# Notebook: a minibinder against a homing endonuclease domain

Target, the DOD-type homing endonuclease domain-containing protein from Chloroflexota bacterium: MTDTGAELSPSWDFAYLIGVIAGDGCITRAGHVYKLEISCDAAYPEISTYHDLIAMVTGLRVNVYKAKGRQCFRVVANSAELPTLLGLPPGAKSRSGFTIPEWIFEDLEYVKAFVKGLIETDGTVARVHRHAGWYSHVHFSAANPVIMAAFLRAMSILGLSFRVNGPKAYLSNTAQSEQLVADLGITKRKVYYYP

Starting binder: MSRRRRRRRRRRRSRRLRRALRSQYRASRPYIRYLGRYRGAGRPIARFIRAEIALFRRFARRYEPPEARRFYRRLAREFERLLRRIRRRHR

A model of the two together, with the target as the first chain:
């Protein structure tokens, strides 16, 4: 391992990882090193995906732990260099003023990777049966104002107008929602039936 | 190629660019509105807005078409006004 203290180079996978960290991850001090932790529901493919993603992007050893008595796994990497490598501050996202690296917004493919990570962690892709028809929408939630602002900035770059209400943002146009989901390669969705 | 044909091509490119910039601005309205309405901790938002201003100023220097340069200068000024509002609210 080369410990140069330099940030990792921009890439699609790195942008995607930053989106996942912004949604479900945290970087905390653990003794003399930092710990990156992403919490996952017990769905097996997501655990593998995040394990391989962190390992590939950072080159770090990645461990998976099951939370006792829960359907929750933690994907963990440790390094003294984590904040420098990732270009991300440690600490609670609501208190630390979590920042998104600017290089993400300078390339359309990085923007797409980043919002894929955000939507897959803190968003919902829905198909709804209502009034004898099918509709699709995407929504995203963030209490952290920097994360919401970064999401909305990304959507403006992609040409999509999400309606915002408090900590939630919605795209209700079915054609636009379906195109976004296809462009991002998001396969998980919730299906609702209403009379 | 005649002078008239070259002028027509430049005018068509300029019209397409202006339409694209207006479309991008319309898509950015929820983003701008969110920043302006946010009433929570101002320091993280102020830092985010300062980064935006720097980026818009860089784009205004880098782009060759004068329409794009003017567009990003206008966005930078809009975000500067927004930043002053945020700072007064959270002093």
């Amino acid at each position: 391992m080369t410990d140069t203290g330099a940030e990792l180079s921009p890439s699609w996978d790195f942008a995607y990882l930053i989106g996942v960290i912004a949604g479900d991850g945290c970087i905390t001090r653990a003794g003399h090193v930092y710990k990156l932790e992403i919490s996952c529901d017990a769905a097996y493919p997501e655990i593998s995906t995040y394990h391989d993603l962190i390992a590939m992007v950072t080159g770090l050893r990645v461990n998976v732990y099951k939370a006792k008595g829960r359907q929750c796994f933690r994907v963990v990497a440790n390094s003294a260099e984590l904040p420098t490598l990732l270009g991300l501050p440690p600490g609670a996202k609501s208190r630390s003023g979590f920042t998104i690296p600017e290089w993400i917004f300078e390339d359309l493919e990085y923007v797409k990777a980043f919002v894929k990570g955000l939507i897959e962690t803190d968003g919902t892709v829905a198909r709804v049966h209502r009034h004898a028809g099918w509709y699709s929408h995407v929504h995203f939630s963030a209490a952290n104002p920097v994360i919401m602002a970064a999401f909305l900035r990304a959507m403006s770059i992609l040409g999509l107008s999400f309606r915002v209400n408090g900590p939630k943002a919605y795209l209700s146009n079915t054609a636009q929602s379906e195109q976004l989901v296809a462009d991002l390669g998001i396969t998980k969705r919730k299906v609702y039936y209403y009379p | 190629m005649s002078r008239r044909r070259r002028r027509r091509r430049r005018r068509r490119r300029s019209r397409r660019l202006r339409r694209a910039l207006r479309s991008q601005y319309r898509a950015s309205r929820p983003y701008i509105r969110y920043l302006g309405r946010y009433r929570g901790a101002g320091r993280p938002i102020a830092r985010f807005i300062r980064a935006e201003i720097a980026l818009f100023r860089r784009f205004a220097r880098r782009y060759e078409p004068p329409e794009a340069r003017r567009f990003y200068r206008r966005l930078a000024r809009e975000f500067e006004r927004l930043l002053r509002r945020i700072r007064r609210r959270h002093r």

Every structure and every binding outcome below was computed, not measured.

## Variant 1: R58→M

Predicted binding strength for the R58→M variant was lower than for the starting design, which stayed the current lead. Binder residue R58, in helix 2, formed a salt bridge with the target's E106. With M58, the modelling settled on no reliable placement, so its new contacts are unknown. Methionine is uncharged and cannot replace that salt bridge, which probably contributed to the loss.

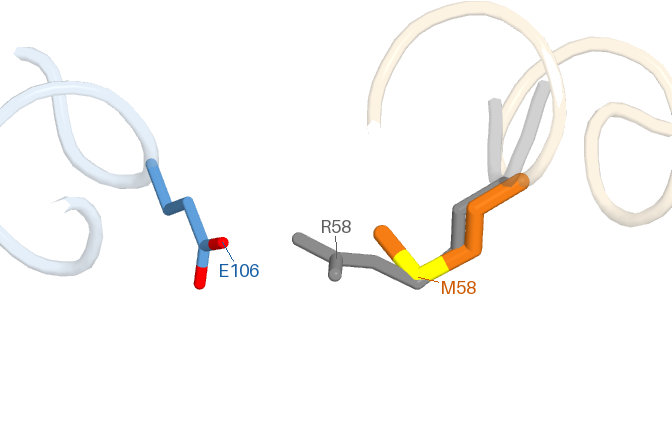
Close-up of R58→M, laid onto the earlier design's pose, with the old side chain gray, the new one orange and target residue E106 blue. These views use one predicted model apiece and draw its polar contacts as dashes; some don't hold up in repeat predictions, and the text doesn't count them.

## Variant 2: L55→Y

Here L55→Y was examined, and predicted binding to the target was diminished by it. The starting design remained the current lead. L55 sits in the binder's helix 2, where it rested against the target's E106. No dependable pose emerged for Y55. Tyrosine is larger than leucine and carries a polar hydroxyl, so it may have suited the space less well.

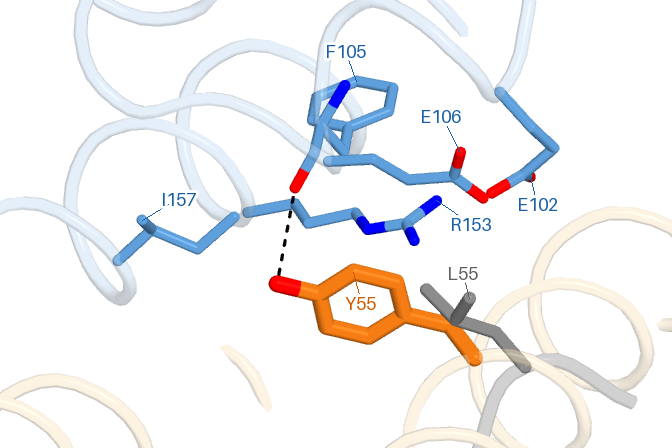
Close-up of L55→Y, with target residues E102, F105, E106, R153 and I157.

## Variant 3: A27→P/F48→E

A27→P/F48→E in the binder was expected to lower affinity for the target, and neither change was carried forward. A27, in helix 1, lay against the target's G159 and L160. F48, in helix 2, covered A149, A150 and the side chain of R153. The model could not place either new residue with confidence. Proline is often awkward within a helix, while glutamate gives up phenylalanine's greasy surface but could attract R153. With both changes made at once, the loss cannot be assigned to either.

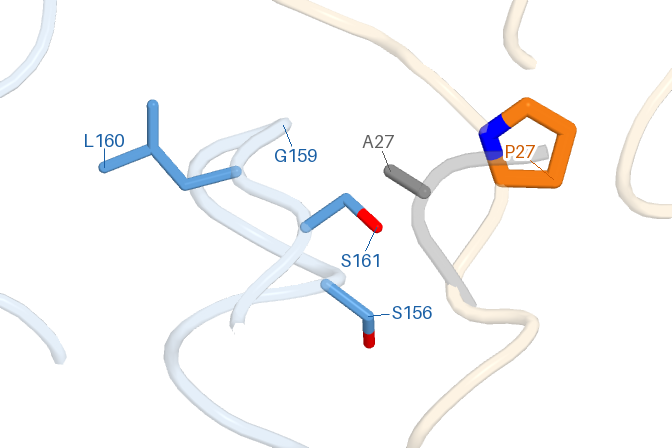
Close-up of A27→P from the paired variant, with target residues S156, G159, L160 and S161.

## Variant 4: A27→P/L55→N

The A27→P/L55→N variant, modelled in complex with the target, was seemingly a weaker binder than the starting design, which was kept. A27 had its contacts with the target's G159 and L160, and L55 its contact with E106. Neither P27 nor N55 received a trustworthy position. Asparagine is polar and offers less greasy surface than leucine, a possible handicap, but the pair does not show which change did the harm.

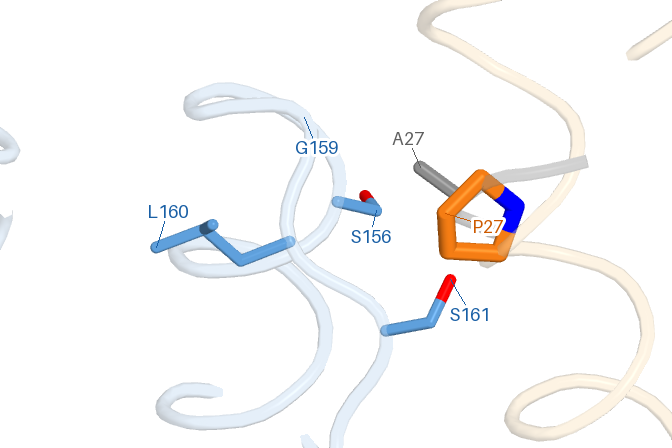
Close-up of A27→P from this pair, laid onto the earlier design's pose, with target residues S156, G159, L160 and S161.

## Variant 5: R58→Y

What R58→Y did, basically, was reduce predicted binding, so arginine stayed at this position in the current lead. It was the binder's R58 that bridged to the target's E106. The modelled position of Y58 was too uncertain to interpret. Like methionine, tyrosine lacks arginine's positive charge, and the missing attraction to E106 is a plausible reason for the decline.

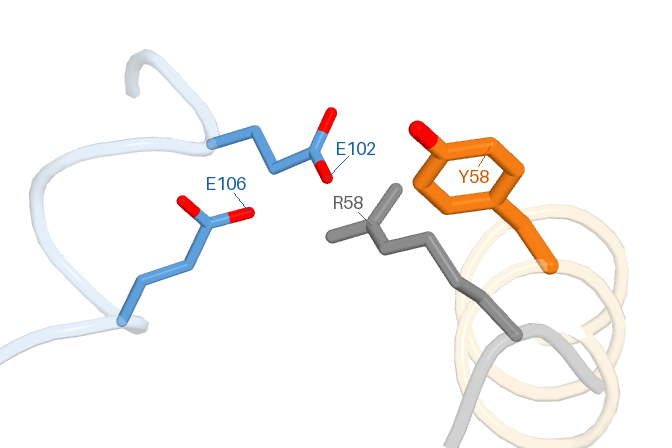
Close-up of R58→Y, with target residues E102 and E106.

## Variant 6: P30→S

The P30→S variant's affinity probably sank below that of the current lead, still the starting design. P30 lies in the binder's helix 1 and touched S161 and F162 in a target loop. The contacts of S30 could not be read from a confident model. Serine is smaller and more polar than proline, so it probably offered F162 a poorer greasy surface.

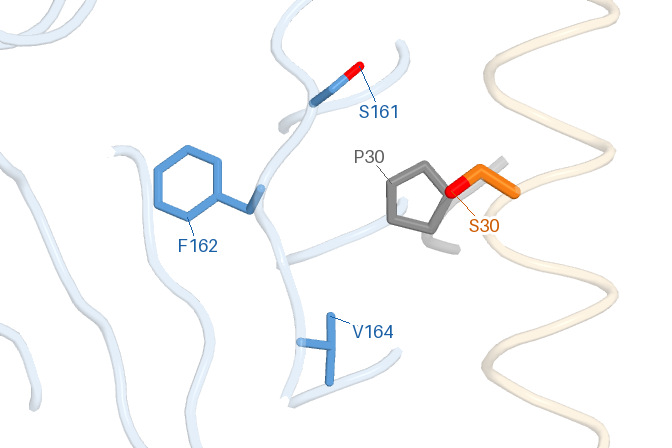
Close-up of P30→S, laid onto the earlier design's pose, with target residues S161, F162 and V164.

## Variant 7: R5→L/E52→T

Predicted binding strength for the R5→L/E52→T variant was far higher than for the starting design. Both changes were carried forward in a new current lead. Position 5, in helix 1, had no steady contact with the target before or after. E52, in helix 2, had formed a salt bridge with the target's R153 but also sat near E102, another negative charge. T52 instead made a hydrogen bond to R153. Elsewhere, the binder's L55 gained packing against F105, and its R62 gained a salt bridge with E106.

Relief from the repulsion at E102 may have helped. The contacts point towards position 52, but the two changes were not tested apart.

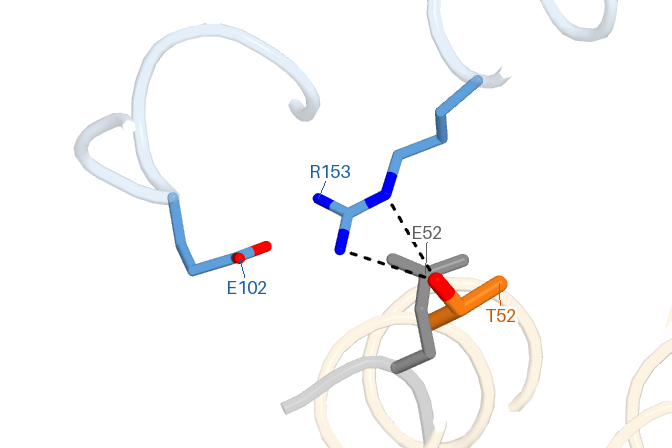
Close-up of E52→T, with target residues E102 and R153.

## Variant 8: R26→Y/A27→N

Here R26→Y/A27→N was examined, and predicted binding to the target was greatly diminished by it. The current lead kept R26 and A27. In helix 1, R26 had only a marginal contact with the target's S161, and Y26 had no steady one. A27 had nestled against S156, G159, L160 and S161. N27 kept the last three and added a hydrogen bond to the backbone of G159, while the binder's S28 gained one to S156.

On paper this looks like a fair exchange, so the contacts do not explain the large drop. Nor does the pair show which change was responsible.

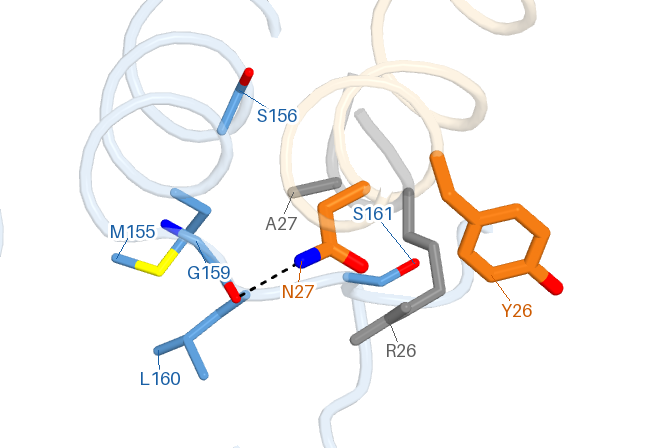
Close-up of R26→Y/A27→N, with target residues M155, S156, G159, L160 and S161.

## Variant 9: R58→L/R62→K

R58→L/R62→K in the binder was expected to lower affinity for the target by a wide margin, and the current lead was unchanged. Both arginines, in helix 2, formed salt bridges with the target's E106, and R62 also made a hydrogen bond to that residue's backbone. Neither replacement had a confident pose. Leucine removes a positive charge, whereas lysine keeps one, so the lost charge at 58 may have mattered. The pairing leaves lysine at 62 unjudged.

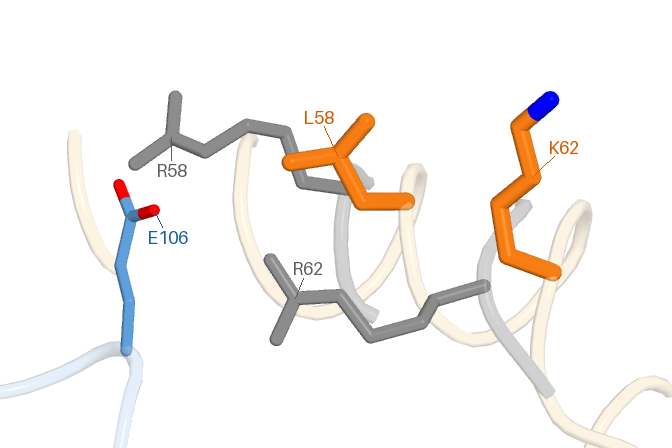
Close-up of R58→L/R62→K, laid onto the earlier design's pose, with target residue E106.

## Variant 10: A27→P

The A27→P variant, modelled in complex with the target, was seemingly a much weaker binder, and A27 was retained. Alanine's contacts with the target's S156, G159, L160 and S161 all vanished, leaving P27 with no steady contact. The binder's Y34 also lost V164, and A51 lost E102, while T52 gained packing against R153. Proline's poor fit within many helices may have disturbed this part of the binder. Here the change stood alone, so the predicted harm belongs to it in this background.

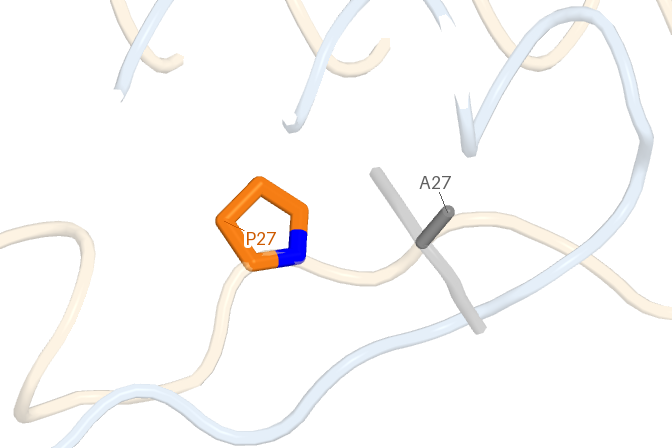
Close-up of A27→P, with the old binder laid onto the new pose; no target residue is close enough to be drawn.

## Variant 11: R62→H

What R62→H did, basically, was reduce predicted binding severely, and the current lead kept its arginine. R62 had held the target's E106 through a salt bridge and a hydrogen bond to its backbone. H62 made no steady contact with the target. Histidine is smaller than arginine and usually mostly neutral near physiological pH, so it was probably a poor substitute beside an acid.

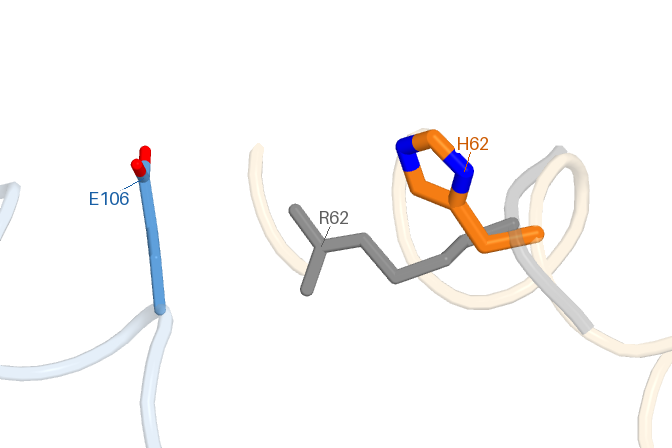
Close-up of R62→H, with target residue E106.

## Variant 12: R62→S

The R62→S variant's affinity probably sank below that of the current lead, which again stayed as it was. S62 lost both of arginine's interactions with the target's E106 and found no steady contact in their place. Serine is short and uncharged, which likely explains the loss. The predicted decline was plain, though less severe than with histidine, a difference the contacts do not account for.

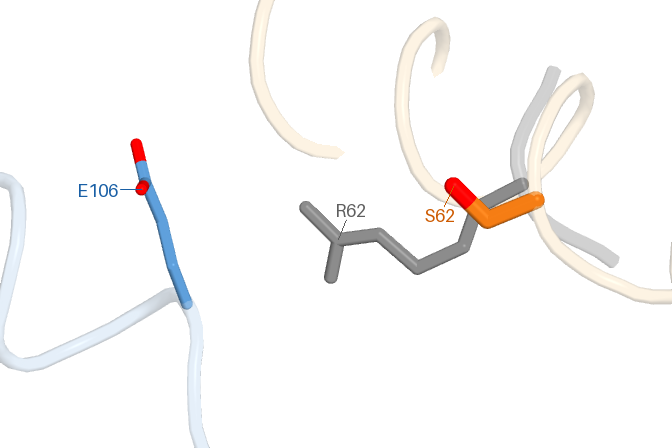
Close-up of R62→S, with target residue E106.

## Variant 13: P30→Y/F48→W

Predicted binding strength for the P30→Y/F48→W variant was far lower than for the current lead, so P30 and F48 remained. P30 had rested on the target's F162. F48 had covered A149, A150 and R153, with its own backbone hydrogen-bonded to R153. Neither new side chain could be placed reliably. Both are aromatic and larger than the residues they replaced, so crowding is possible, but the two effects cannot be separated.

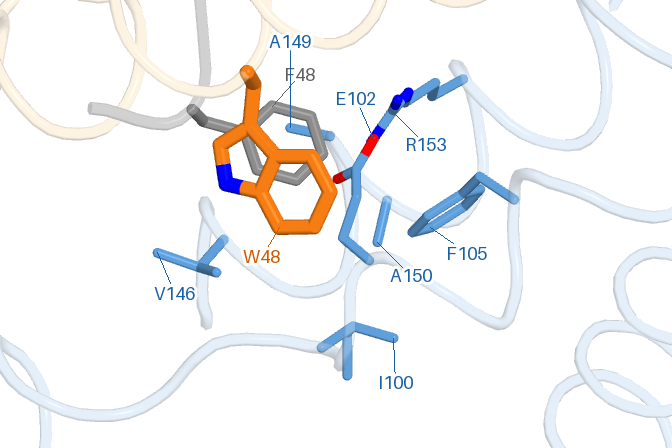
Close-up of F48→W, with target residues I100, E102, F105, V146, A149, A150 and R153.

## Variant 14: Y31→H/L35→V

Here Y31→H/L35→V was examined, and predicted binding to the target was strongly diminished by it. Neither change entered the current lead. In helix 1, Y31 had packed against the target's A149, L152 and R153, while L35 had only a slight contact with A149. The model gave no firm position for H31 or V35. Histidine is smaller and more polar than tyrosine, so it may have covered this surface less well, though the share due to L35→V is unknown.

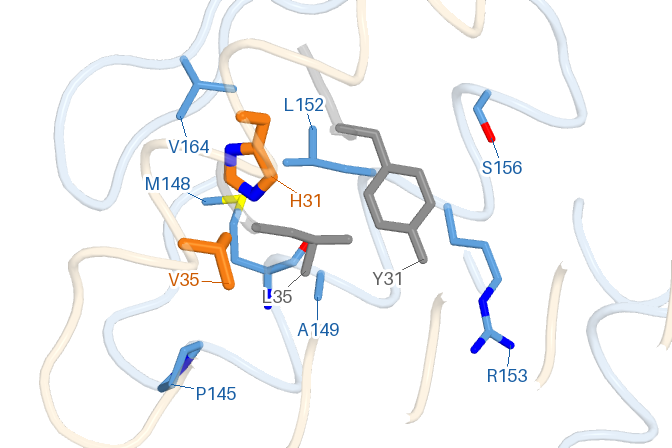
Close-up of Y31→H/L35→V, laid onto the earlier design's pose, with target residues P145, M148, A149, L152, R153, S156 and V164.

## Variant 15: F48→E

F48→E in the binder was expected to raise affinity for the target, and it was carried forward alongside L5 and T52. F48 had packed against A149, A150 and R153, and its backbone had hydrogen-bonded to R153. E48 kept contact with A149 and formed a salt bridge with R153. Elsewhere, A27's backbone gained a hydrogen bond to S156 and Y34 gained packing on A149, while I45 lost P145.

The attraction between glutamate and positively charged R153 probably outweighed the lost greasy contact. The same change had accompanied A27→P in the weaker third variant, but that was in the starting background, with E52 still present.

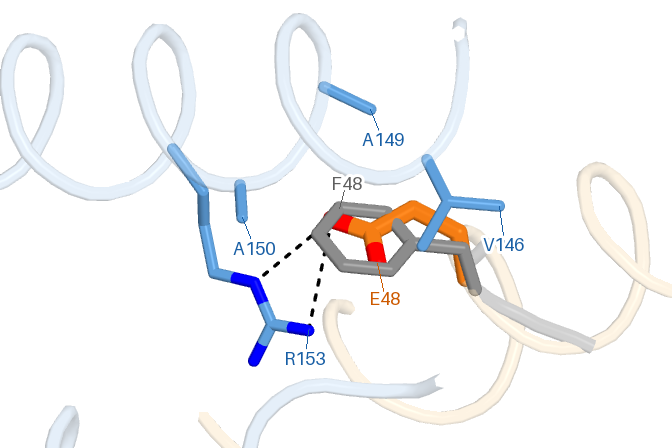
Close-up of F48→E, with target residues V146, A149, A150 and R153.

## The overall best design

The best-predicted design combined R5→L, E52→T and F48→E, and was expected to bind far more strongly than the starting design.

Final binder: MSRRLRRRRRRRRSRRLRRALRSQYRASRPYIRYLGRYRGAGRPIAREIRATIALFRRFARRYEPPEARRFYRRLAREFERLLRRIRRRHR

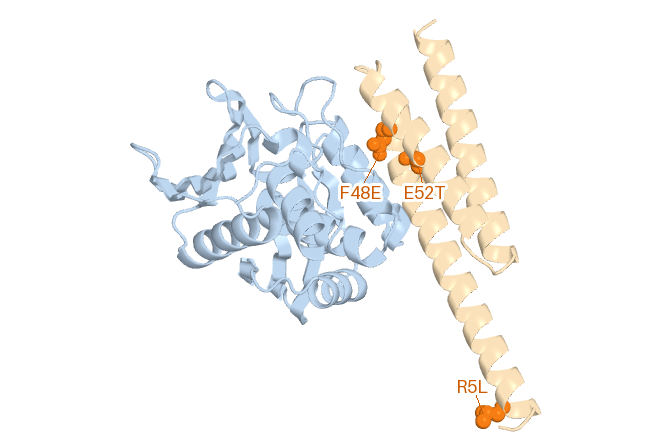
The whole final complex, with the target pale blue, the binder pale orange and the side chains that differ from the start shown as orange spheres.

## What this target wants from a binder

The predictions favor a positive pair facing E106: arginine at binder positions 58 and 62. Neutral replacements tested alone at either site were weaker; lysine at 62 was tried only alongside R58→L, so it remains open. Between these arginines and the rest of helix 2, L55 supplies a greasy contact with F105. Tyrosine there was predicted to be worse, and asparagine was tested only with A27→P.

R153 favors a partner that answers its charge or polarity. Glutamate at 48 and threonine at 52 fill that role in the final model. An acid at 52 also lies near E102, so it is best avoided, though the evidence comes from a paired variant.

Helix 1 needs a close, mostly greasy fit. Small A27 sits by S156, G159 and L160, and proline there is best avoided. P30 meets F162, where serine was predicted to be weaker. Y31 and Y34 cover the surface around A149 and L152; histidine at 31 looked poor, but only in combination, and Y34 was never varied. Extra hydrogen bonds alone are no safe guide: the variant carrying N27 gained them and was still predicted to bind far less well.